# Reading a nanobody interface on a Holliday junction resolvase

The target is a Holliday junction resolvase from Beggiatoa, possibly a single domain of it: MQRISQKIIGVPYGKTKDEIGQLLLRNWQNAIVEQTKNLPKIKGVCVLKLNFLLPADKFPARFPYGPDLEGLIGRVMDSLNSTIFSEVAGGHSCIMSLSVKKTKVPSDKEAGVWLEILTLDS

The starting binder is a nanobody: QVQLVESGGGLVQAGDSLRLSCAASGRTSDIRTMGWFRQAPGKERERVASIYLINGNTDYADSVKGRFTISRDNAKRTLYLQMNTLKPEDTAVYYCAAVKLYGGAYWGQGTQVTVSS

Folding the sequences together gives this model.
Amino acid sequence: MQRISQKIIGVPYGKTKDEIGQLLLRNWQNAIVEQTKNLPKIKGVCVLKLNFLLPADKFPARFPYGPDLEGLIGRVMDSLNSTIFSEVAGGHSCIMSLSVKKTKVPSDKEAGVWLEILTLDS
Amino acid sequence: QVQLVESGGGLVQAGDSLRLSCAASGRTSDIRTMGWFRQAPGKERERVASIYLINGNTDYADSVKGRFTISRDNAKRTLYLQMNTLKPEDTAVYYCAAVKLYGGAYWGQGTQVTVSS
């Protein structure tokens, strides 16, 4: 059993319809790729934990409470398929258990996602 | 804290080429993405092209693929847009944009490109 723990820094994005938002989303996706390209490749089944660290303007105290977890997860998985999951058939389908949360942080400087991966030895 | 200045716009005929430049100054060290947007009269601003500065990964709007090329000069902190085979529908104000790792989007004032038939 191996454990990978990495903070990916940057402001997370989930989904967007406007052209300016698309630039910000691509910036986030490229930041994930850049920061995970040198991590060990996953070869088999694993457990994944994600903690999205969202600054106040993306995690308001009232409805709407910021981006949906599904969108946030999707953008991370799209990027990780080209890095840590690039050598396993089916990409992120190797994840047997996924735990995800959103956590508010004071500013953009603390924003990101904590990635934790536990590989399962058979 | 980041200033972007576009140049190279002008009036050209359909089929001509034009090269836009965007000079970045100020606190530029954590810029990760730069790009070009355009806005024609009566239309919303649309994305044209972008580049991730760390790895050079590019993205283009379908309407400009094969005709436009985004590039950069890291030493001069200058972004370029080479526009070939220009069409009247490319007529717009072109804006340079920059995005930092820690958030913040910055815009230039724009440069006019006019393509006559």
């Amino acid at each position: 059993m191996q454990r990978i723990s990495q903070k990916i820094i940057g402001v997370p994005y989930g989904k967007t319809k406007d052209e300016i938002g698309q630039l910000l989303l691509r910036n986030w996706q490229n930041a994930i790729v850049e920061q995970t390209k040198n991590l060990p490749k996953i070869k088999g089944v694993c457990v994944l934990k994600l903690n999205f660290l969202l600054p106040a303007d993306k995690f308001p105290a009232r409805f709407p409470y910021g981006p949906d977890l599904e969108g946030l997860i999707g953008r991370v998985m799209d990027s990780l398929n080209s890095t840590i999951f690039s050598e396993v058939a089916g990409g992120h389908s190797c994840i047997m258990s996924l735990s995800v949360k959103k956590t508010k942080v004071p500013s953009d400087k603390e924003a990101g996602v904590w990635l934790e991966i536990l590989t399962l030895d058979s | 804290q980041v200033q972007l200045v576009e140049s190279g716009g002008g009036l050209v005929q359909a089929g001509d080429s034009l090269r836009l430049s965007c000079a970045a100054s100020g606190r530029t060290s954590d810029i990760r993405t730069m790009g070009w947007f355009r806005q024609a009269p009566g239309k919303e601003r649309e994305r044209v092209a972008s580049i991730y500065l760390i790895n050079g990964n590019t993205d283009y709007a379908d309407s400009v693929k094969g005709r436009f090329t985004i590039s950069r000069d890291n030493a001069k902190r200058t972004l370029y847009l080479q526009m070939n085979t220009l069409k009247p529908e490319d007529t717009a104000v072109y804006y340079c944009a920059a995005v930092k790792l820690y958030g913040g989007a910055y815009w230039g004032q724009g440069t006019q490109v006019t393509v006559s038939s």

Numbering runs sequentially along each chain rather than following an antibody scheme. Every structure and binding effect described here comes from prediction, not measurement.

The site is largely helical. The target's hydrophobic Ile20, Leu23 and Leu24 form a patch covered by binder Phe37, Val99 and Trp107. A polar stretch follows, where target Arg26, Asn27, Asn30 and Glu34 meet mainly the first two binding loops, CDR1 and CDR2. The third loop, CDR3, reaches target Ile9, Asp108 and Lys109.

Each design is built from, and compared with, the best so far: the incumbent. All changes are in the binder.

## CDR1 and CDR3

Your budget covers only designs that improve binding. Does one with isoleucine in place of Thr33, leucine in place of Val99, arginine in place of Leu101 and asparagine in place of Gly103 qualify?

Result: It doesn't; predicted binding falls sharply. In the incumbent, Thr33 and Val99 lie against target Leu23 and Asn27, and Leu101 against target Ile9. Every replacement is larger, so crowding is plausible, but the design has no reliable placement and no single change can be blamed.

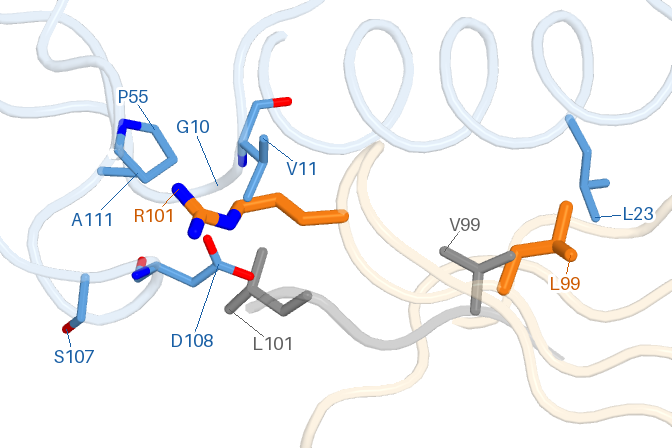
Arginine in place of Leu101 and leucine in place of Val99, overlaid on the earlier pose, with old side chains gray, new ones orange and target residues, including Val11, Leu23 and Asp108, blue. Only one of the repeated predictions is pictured each time, with dashes for its possible hydrogen bonds; the text counts only contacts that most of the models share.

Were the binder to carry glutamate in place of Tyr102, how would it fare?

Result: It is predicted to bind better, and becomes the incumbent. Tyrosine rests on target Ile9, Asp108 and Lys109, whereas glutamate only grazes that region. These local contacts do not explain the gain, which may come from a new salt bridge between binder Arg32 and target Glu34.

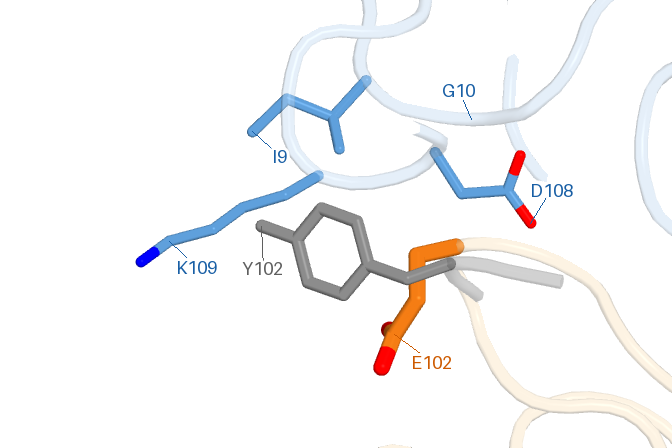
Glutamate in place of Tyr102, with target Ile9, Gly10, Asp108 and Lys109.

## Along the polar stretch

What does phenylalanine in place of Tyr52 do to the strength of the complex?

Result: It greatly weakens the modelled complex. This CDR2 ring still meets target Asn30 and Glu34, but without a hydroxyl it cannot hydrogen-bond to the glutamate. Binder Asn55 picks up a bond there, while binder Arg32 loses its salt bridge. The ring's polar tip appears to matter.

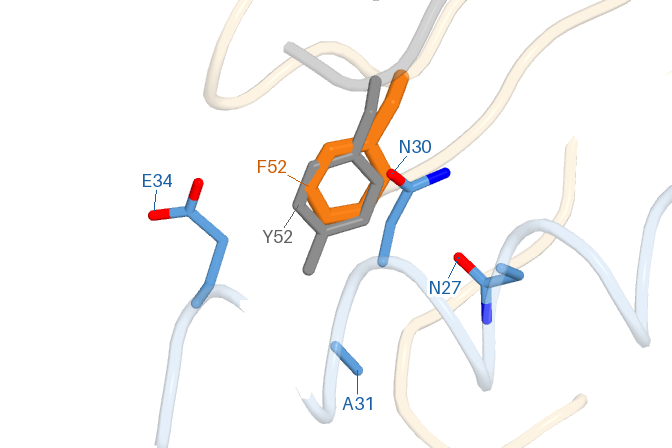
Phenylalanine in place of Tyr52, with target Asn27, Asn30, Ala31 and Glu34.

Where would you sort leucine in place of Thr33: stronger binder, weaker binder or no change?

Result: A much weaker binder in the prediction, with no dependable pose. This CDR1 threonine touches target Leu23 and hydrogen-bonds to target Asn27. Leucine adds bulk and lacks the hydroxyl, suggesting that the spot suits a small polar side chain.

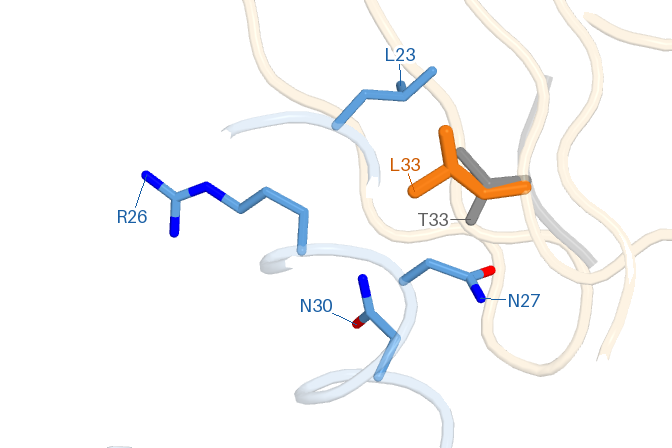
Leucine in place of Thr33, overlaid on the earlier pose beside target Leu23, Arg26, Asn27 and Asn30.

How would you rate tryptophan in place of Tyr52?

Result: Harmful to predicted binding, though less so than phenylalanine. The larger ring lies on target Asn27, Asn30 and Ala31, leaving Glu34, and binder Asn57 loses its hydrogen bond to target Asn30. The new packing may partly offset the lost polar contacts.

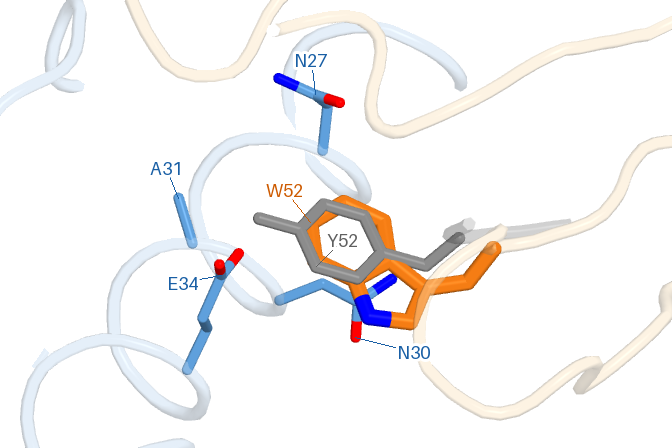
Tryptophan in place of Tyr52, with target Asn27, Asn30, Ala31 and Glu34.

Suppose serine stood in place of Asn57. Would this be a poorer binder?

Result: No, it is expected to be about as good, and the incumbent stays. The shorter CDR2 side chain gives up the hydrogen bond to target Asn30 and only brushes it. That bond apparently contributes little, perhaps because water can replace it.

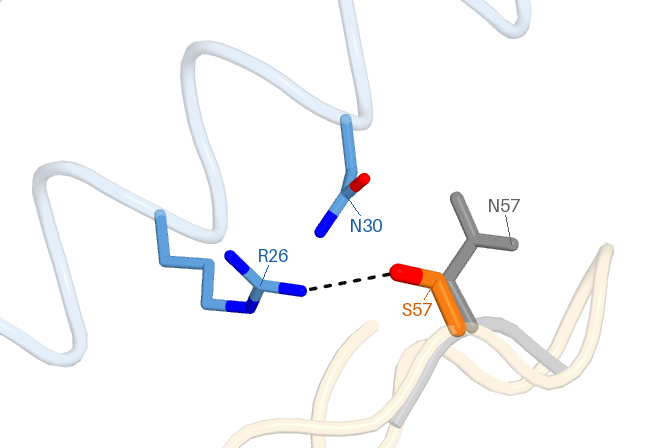
Serine in place of Asn57, with target Arg26 and Asn30.

## Around target Ile9

On a budget reserved for improved binding, does isoleucine in place of Leu101, with aspartate in place of Gly104, qualify?

Result: It doesn't; computed binding drops steeply. In the incumbent's CDR3, Leu101 contacts target Ile9 and Gly104 has no lasting partner. Branching near the backbone or losing a flexible glycine could disturb the loop, but the new pose is too uncertain to tell.

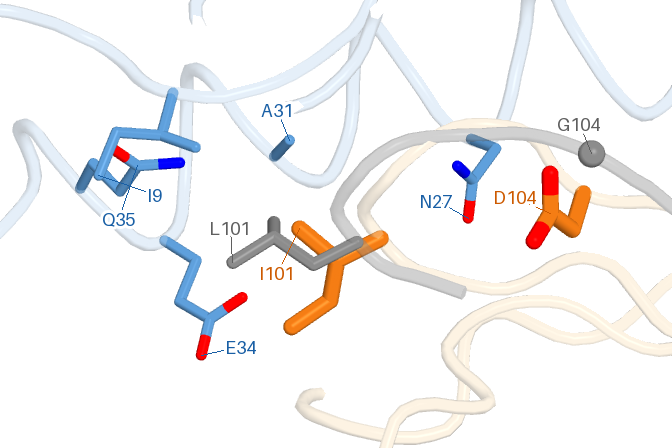
Isoleucine in place of Leu101 and aspartate in place of Gly104, with target Ile9, Asn27, Ala31 and Glu34.

With histidine in place of Thr33 and serine in place of Leu101, how would the binder compare with the incumbent?

Result: It is predicted to be far worse, and cannot be placed reliably. A ring replaces the small side chain bonded to target Asn27, while serine offers little hydrophobic surface to target Ile9. Either change could be responsible.

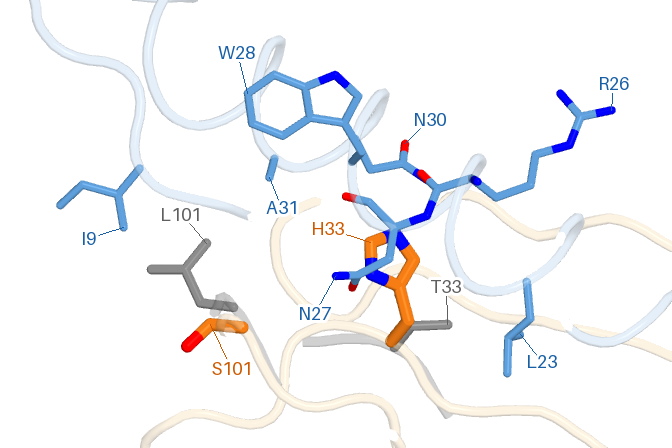
Histidine in place of Thr33 and serine in place of Leu101, overlaid on the earlier pose beside target Ile9, Leu23 and Asn27.

What happens to the complex with isoleucine in place of Leu101, tyrosine in place of Glu102, serine in place of Gly103 and aspartate in place of Gly104?

Result: Predicted binding strengthens, and all four changes carry forward. Ile101 keeps the contact with target Ile9, and the restored Tyr102 covers target Gly10, Val11, Asp108 and Lys109. Ser103 settles against target Val11 and Tyr13, where glycine only skims the valine. Asp104 forms a salt bridge with target Lys58, although it also approaches the like charge of target Asp108. Elsewhere, binder Arg32 and Arg47 lose their salt bridges to target Glu34 and Glu19.

Ile101 and Asp104 are the same pair that does so badly alongside Glu102 and Gly103. Their value evidently depends on their neighbours, so the loop is best read as a unit.

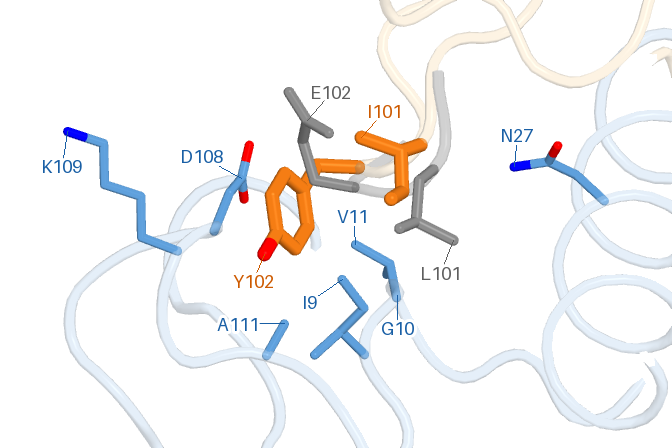
Tyrosine in place of Glu102 and isoleucine in place of Leu101, with target Ile9, Gly10, Val11, Asp108 and Lys109.

## The binder's tyrosines and the Arg26 region of the target

Which bin takes methionine in place of Tyr52: stronger, weaker or unchanged?

Result: Much weaker, by prediction, with no trustworthy pose. In this incumbent Tyr52 lies on target Asn30 and Glu34 without the earlier hydrogen bond. The loss with flexible methionine suggests that the rigid, flat ring matters too.

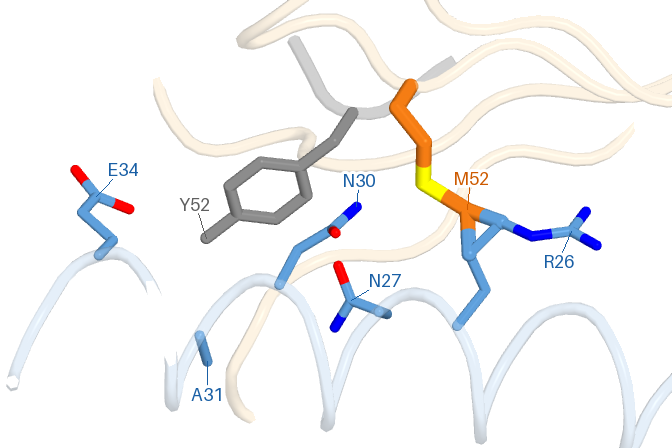
Methionine in place of Tyr52, with target Asn27, Asn30, Ala31 and Glu34.

How would you rate leucine in place of Gly35, glutamine in place of Tyr52, tyrosine in place of Asp59 and histidine in place of Tyr102?

Result: Very harmful to expected binding, leaving the pose unresolved. The design removes two well-seated tyrosines and the charge that pairs with target Arg26, while adding bulk near target Leu23. Their separate costs cannot be read from this combination.

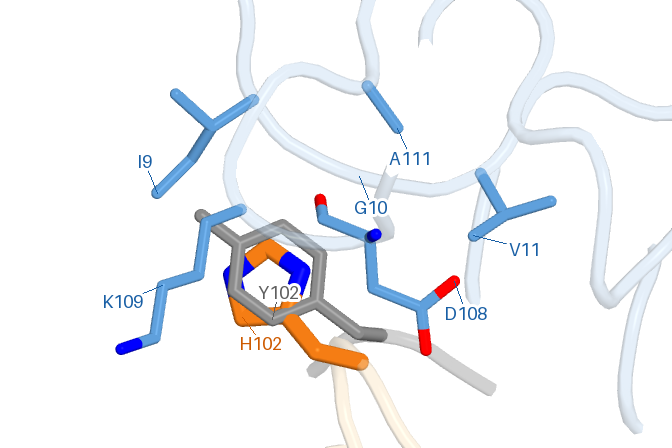
Histidine in place of Tyr102, overlaid on the earlier pose beside target Gly10, Val11, Asp108 and Lys109.

Suppose arginine were present in place of Tyr102. Would the binder be poorer?

Result: Yes, far poorer in the prediction. Arginine keeps contact with target Asp108 and Lys109 and hydrogen-bonds to the former's backbone, but leaves target Gly10 and Val11. Binder Ile101 also comes off target Ile9. Lost packing seems to outweigh both that bond and a new salt bridge from binder Arg45 to target Glu19.

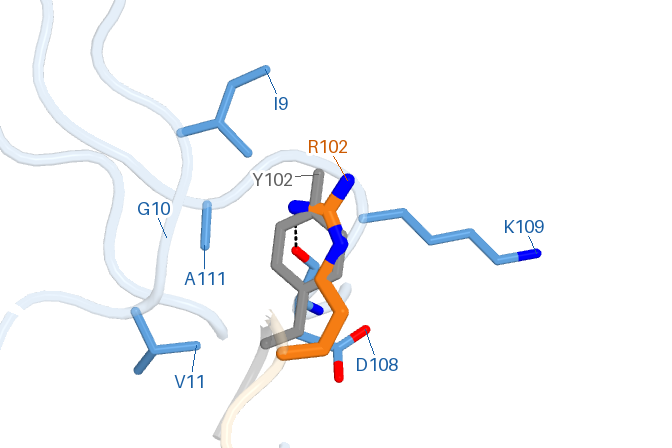
Arginine in place of Tyr102, with target Ile9, Gly10, Val11, Asp108 and Lys109.

If only improved binding earns funding, does threonine in place of Arg32, with arginine in place of Asp59, qualify?

Result: It doesn't; modelled binding goes far down. Thr32 gains a hydrogen bond to target Asn27, but binder Lys100 loses its backbone bond to that residue. At position 59, a salt bridge with target Arg26 becomes a meeting of positive charges. Repulsion is a likely contributor, although this change is not tested alone.

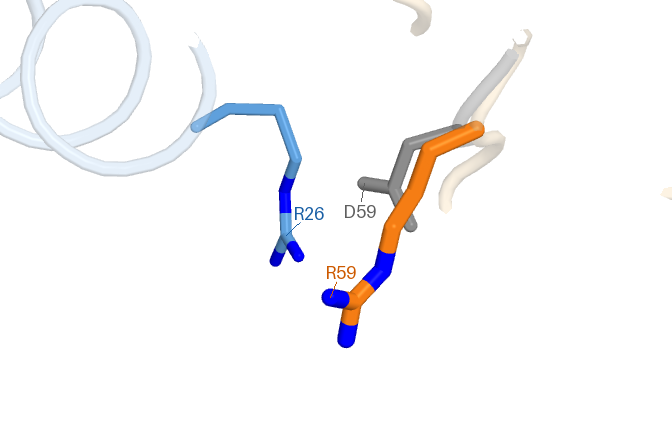
Arginine in place of Asp59, with target Arg26.

## The hydrophobic patch and neighbouring loops

Were the binder to carry isoleucine in place of Thr33 and arginine in place of Ser50, how would it fare?

Result: Far worse than the incumbent, as computed, with no convincing placement. Isoleucine keeps threonine's branching but offers no hydroxyl to target Asn27. Ser50 lightly touches target Leu23 and Arg26, where a long, positive arginine could bring both crowding and repulsion.

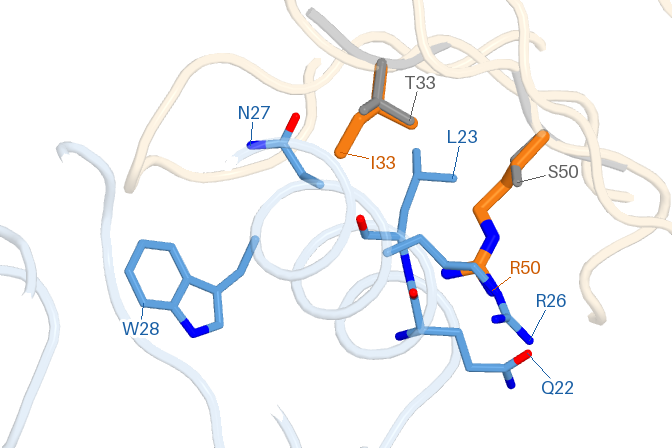
Isoleucine in place of Thr33 and arginine in place of Ser50, overlaid on the earlier pose beside target Leu23, Arg26 and Asn27.

What do serine in place of Asn55 and leucine in place of Ala105 do to the strength of the complex?

Result: They strengthen it in the prediction, and both join the incumbent. The direct contacts do not explain why. Position 55 has no stable partner before or after, and Leu105 merely skims target Ile20 and Leu23, whereas alanine sits against Ile20. A small resettling may help: binder Tyr52 now reaches target Ala31 and binder Ser103 hydrogen-bonds to target Tyr13, though binder Thr33 loses its packing with target Leu23.

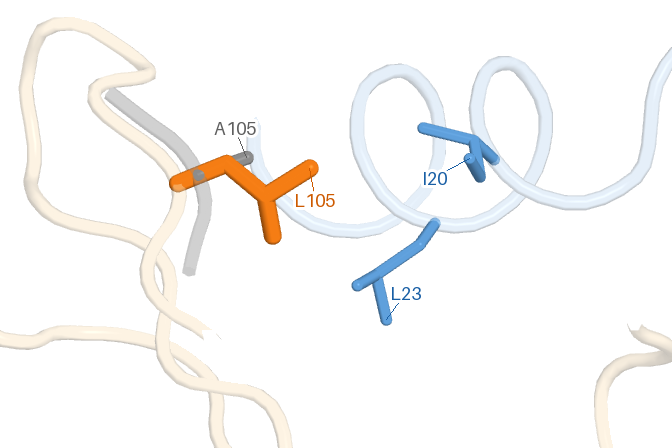
Leucine in place of Ala105, with target Ile20 and Leu23.

Stronger, weaker or unchanged: where would you sort leucine in place of Ala97, arginine in place of Ile101, histidine in place of Tyr102 and glycine in place of Asp104?

Result: A weaker predicted binder, so the incumbent stays. Leu97 makes fuller contact with target Leu23, but binder Phe37 loses its own. Arg101 still meets target Ile9. His102 stays on target Asp108 and Lys109, adding a bond to the former's backbone, yet gives up target Ile9, Gly10, Val11 and Ala111. The salt bridge to target Lys58 and the hydrogen bond to target Tyr13 also disappear. Any of these losses could contribute.

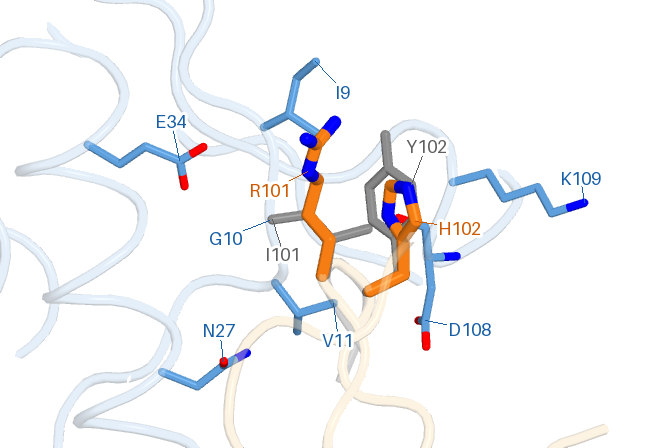
Histidine in place of Tyr102 and arginine in place of Ile101, with target Ile9, Gly10, Val11, Asp108 and Lys109.

## The whole interface

The best design carries Ser55, Ile101, Ser103, Asp104 and Leu105, with the original Tyr102 restored, and is predicted to bind far better than the start.

Its sequence is: QVQLVESGGGLVQAGDSLRLSCAASGRTSDIRTMGWFRQAPGKERERVASIYLISGNTDYADSVKGRFTISRDNAKRTLYLQMNTLKPEDTAVYYCAAVKIYSDLYWGQGTQVTVSS

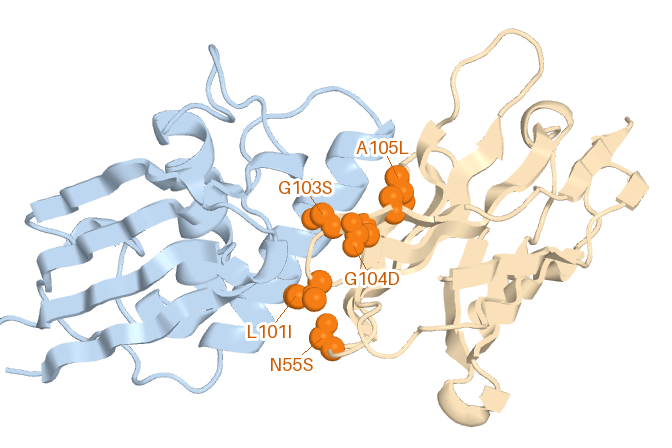
The whole complex, with the target pale blue, the binder pale orange and side chains that differ from the start as orange spheres.

Along the target's polar stretch, the predictions favor a small hydroxyl-bearing Thr33 against target Asn27, and Tyr52, a ring with a polar tip, against target Asn30, Ala31 and Glu34. An acidic residue at binder position 59 appears to suit target Arg26, though that evidence comes from combined changes. Binder position 57 tolerates serine. Nonpolar Phe37, Val99 and Trp107 cover the target's hydrophobic patch, but none is tested alone.

In CDR3, the predictions favor a combination: hydrophobic Ile101 on target Ile9, aromatic Tyr102 spanning the target's Val11 and Asp108 regions, small polar Ser103 at target Tyr13 and acidic Asp104 at target Lys58. Glutamate outperforms tyrosine at position 102 in the starting loop, so these preferences depend on context. Binder Ser55 and Leu105 are favored as a pair.

The predictions argue against extra bulk at binder position 33, replacing Tyr52, placing positive charge opposite target Arg26, and trading the broad packing of Tyr102 for a lone hydrogen bond.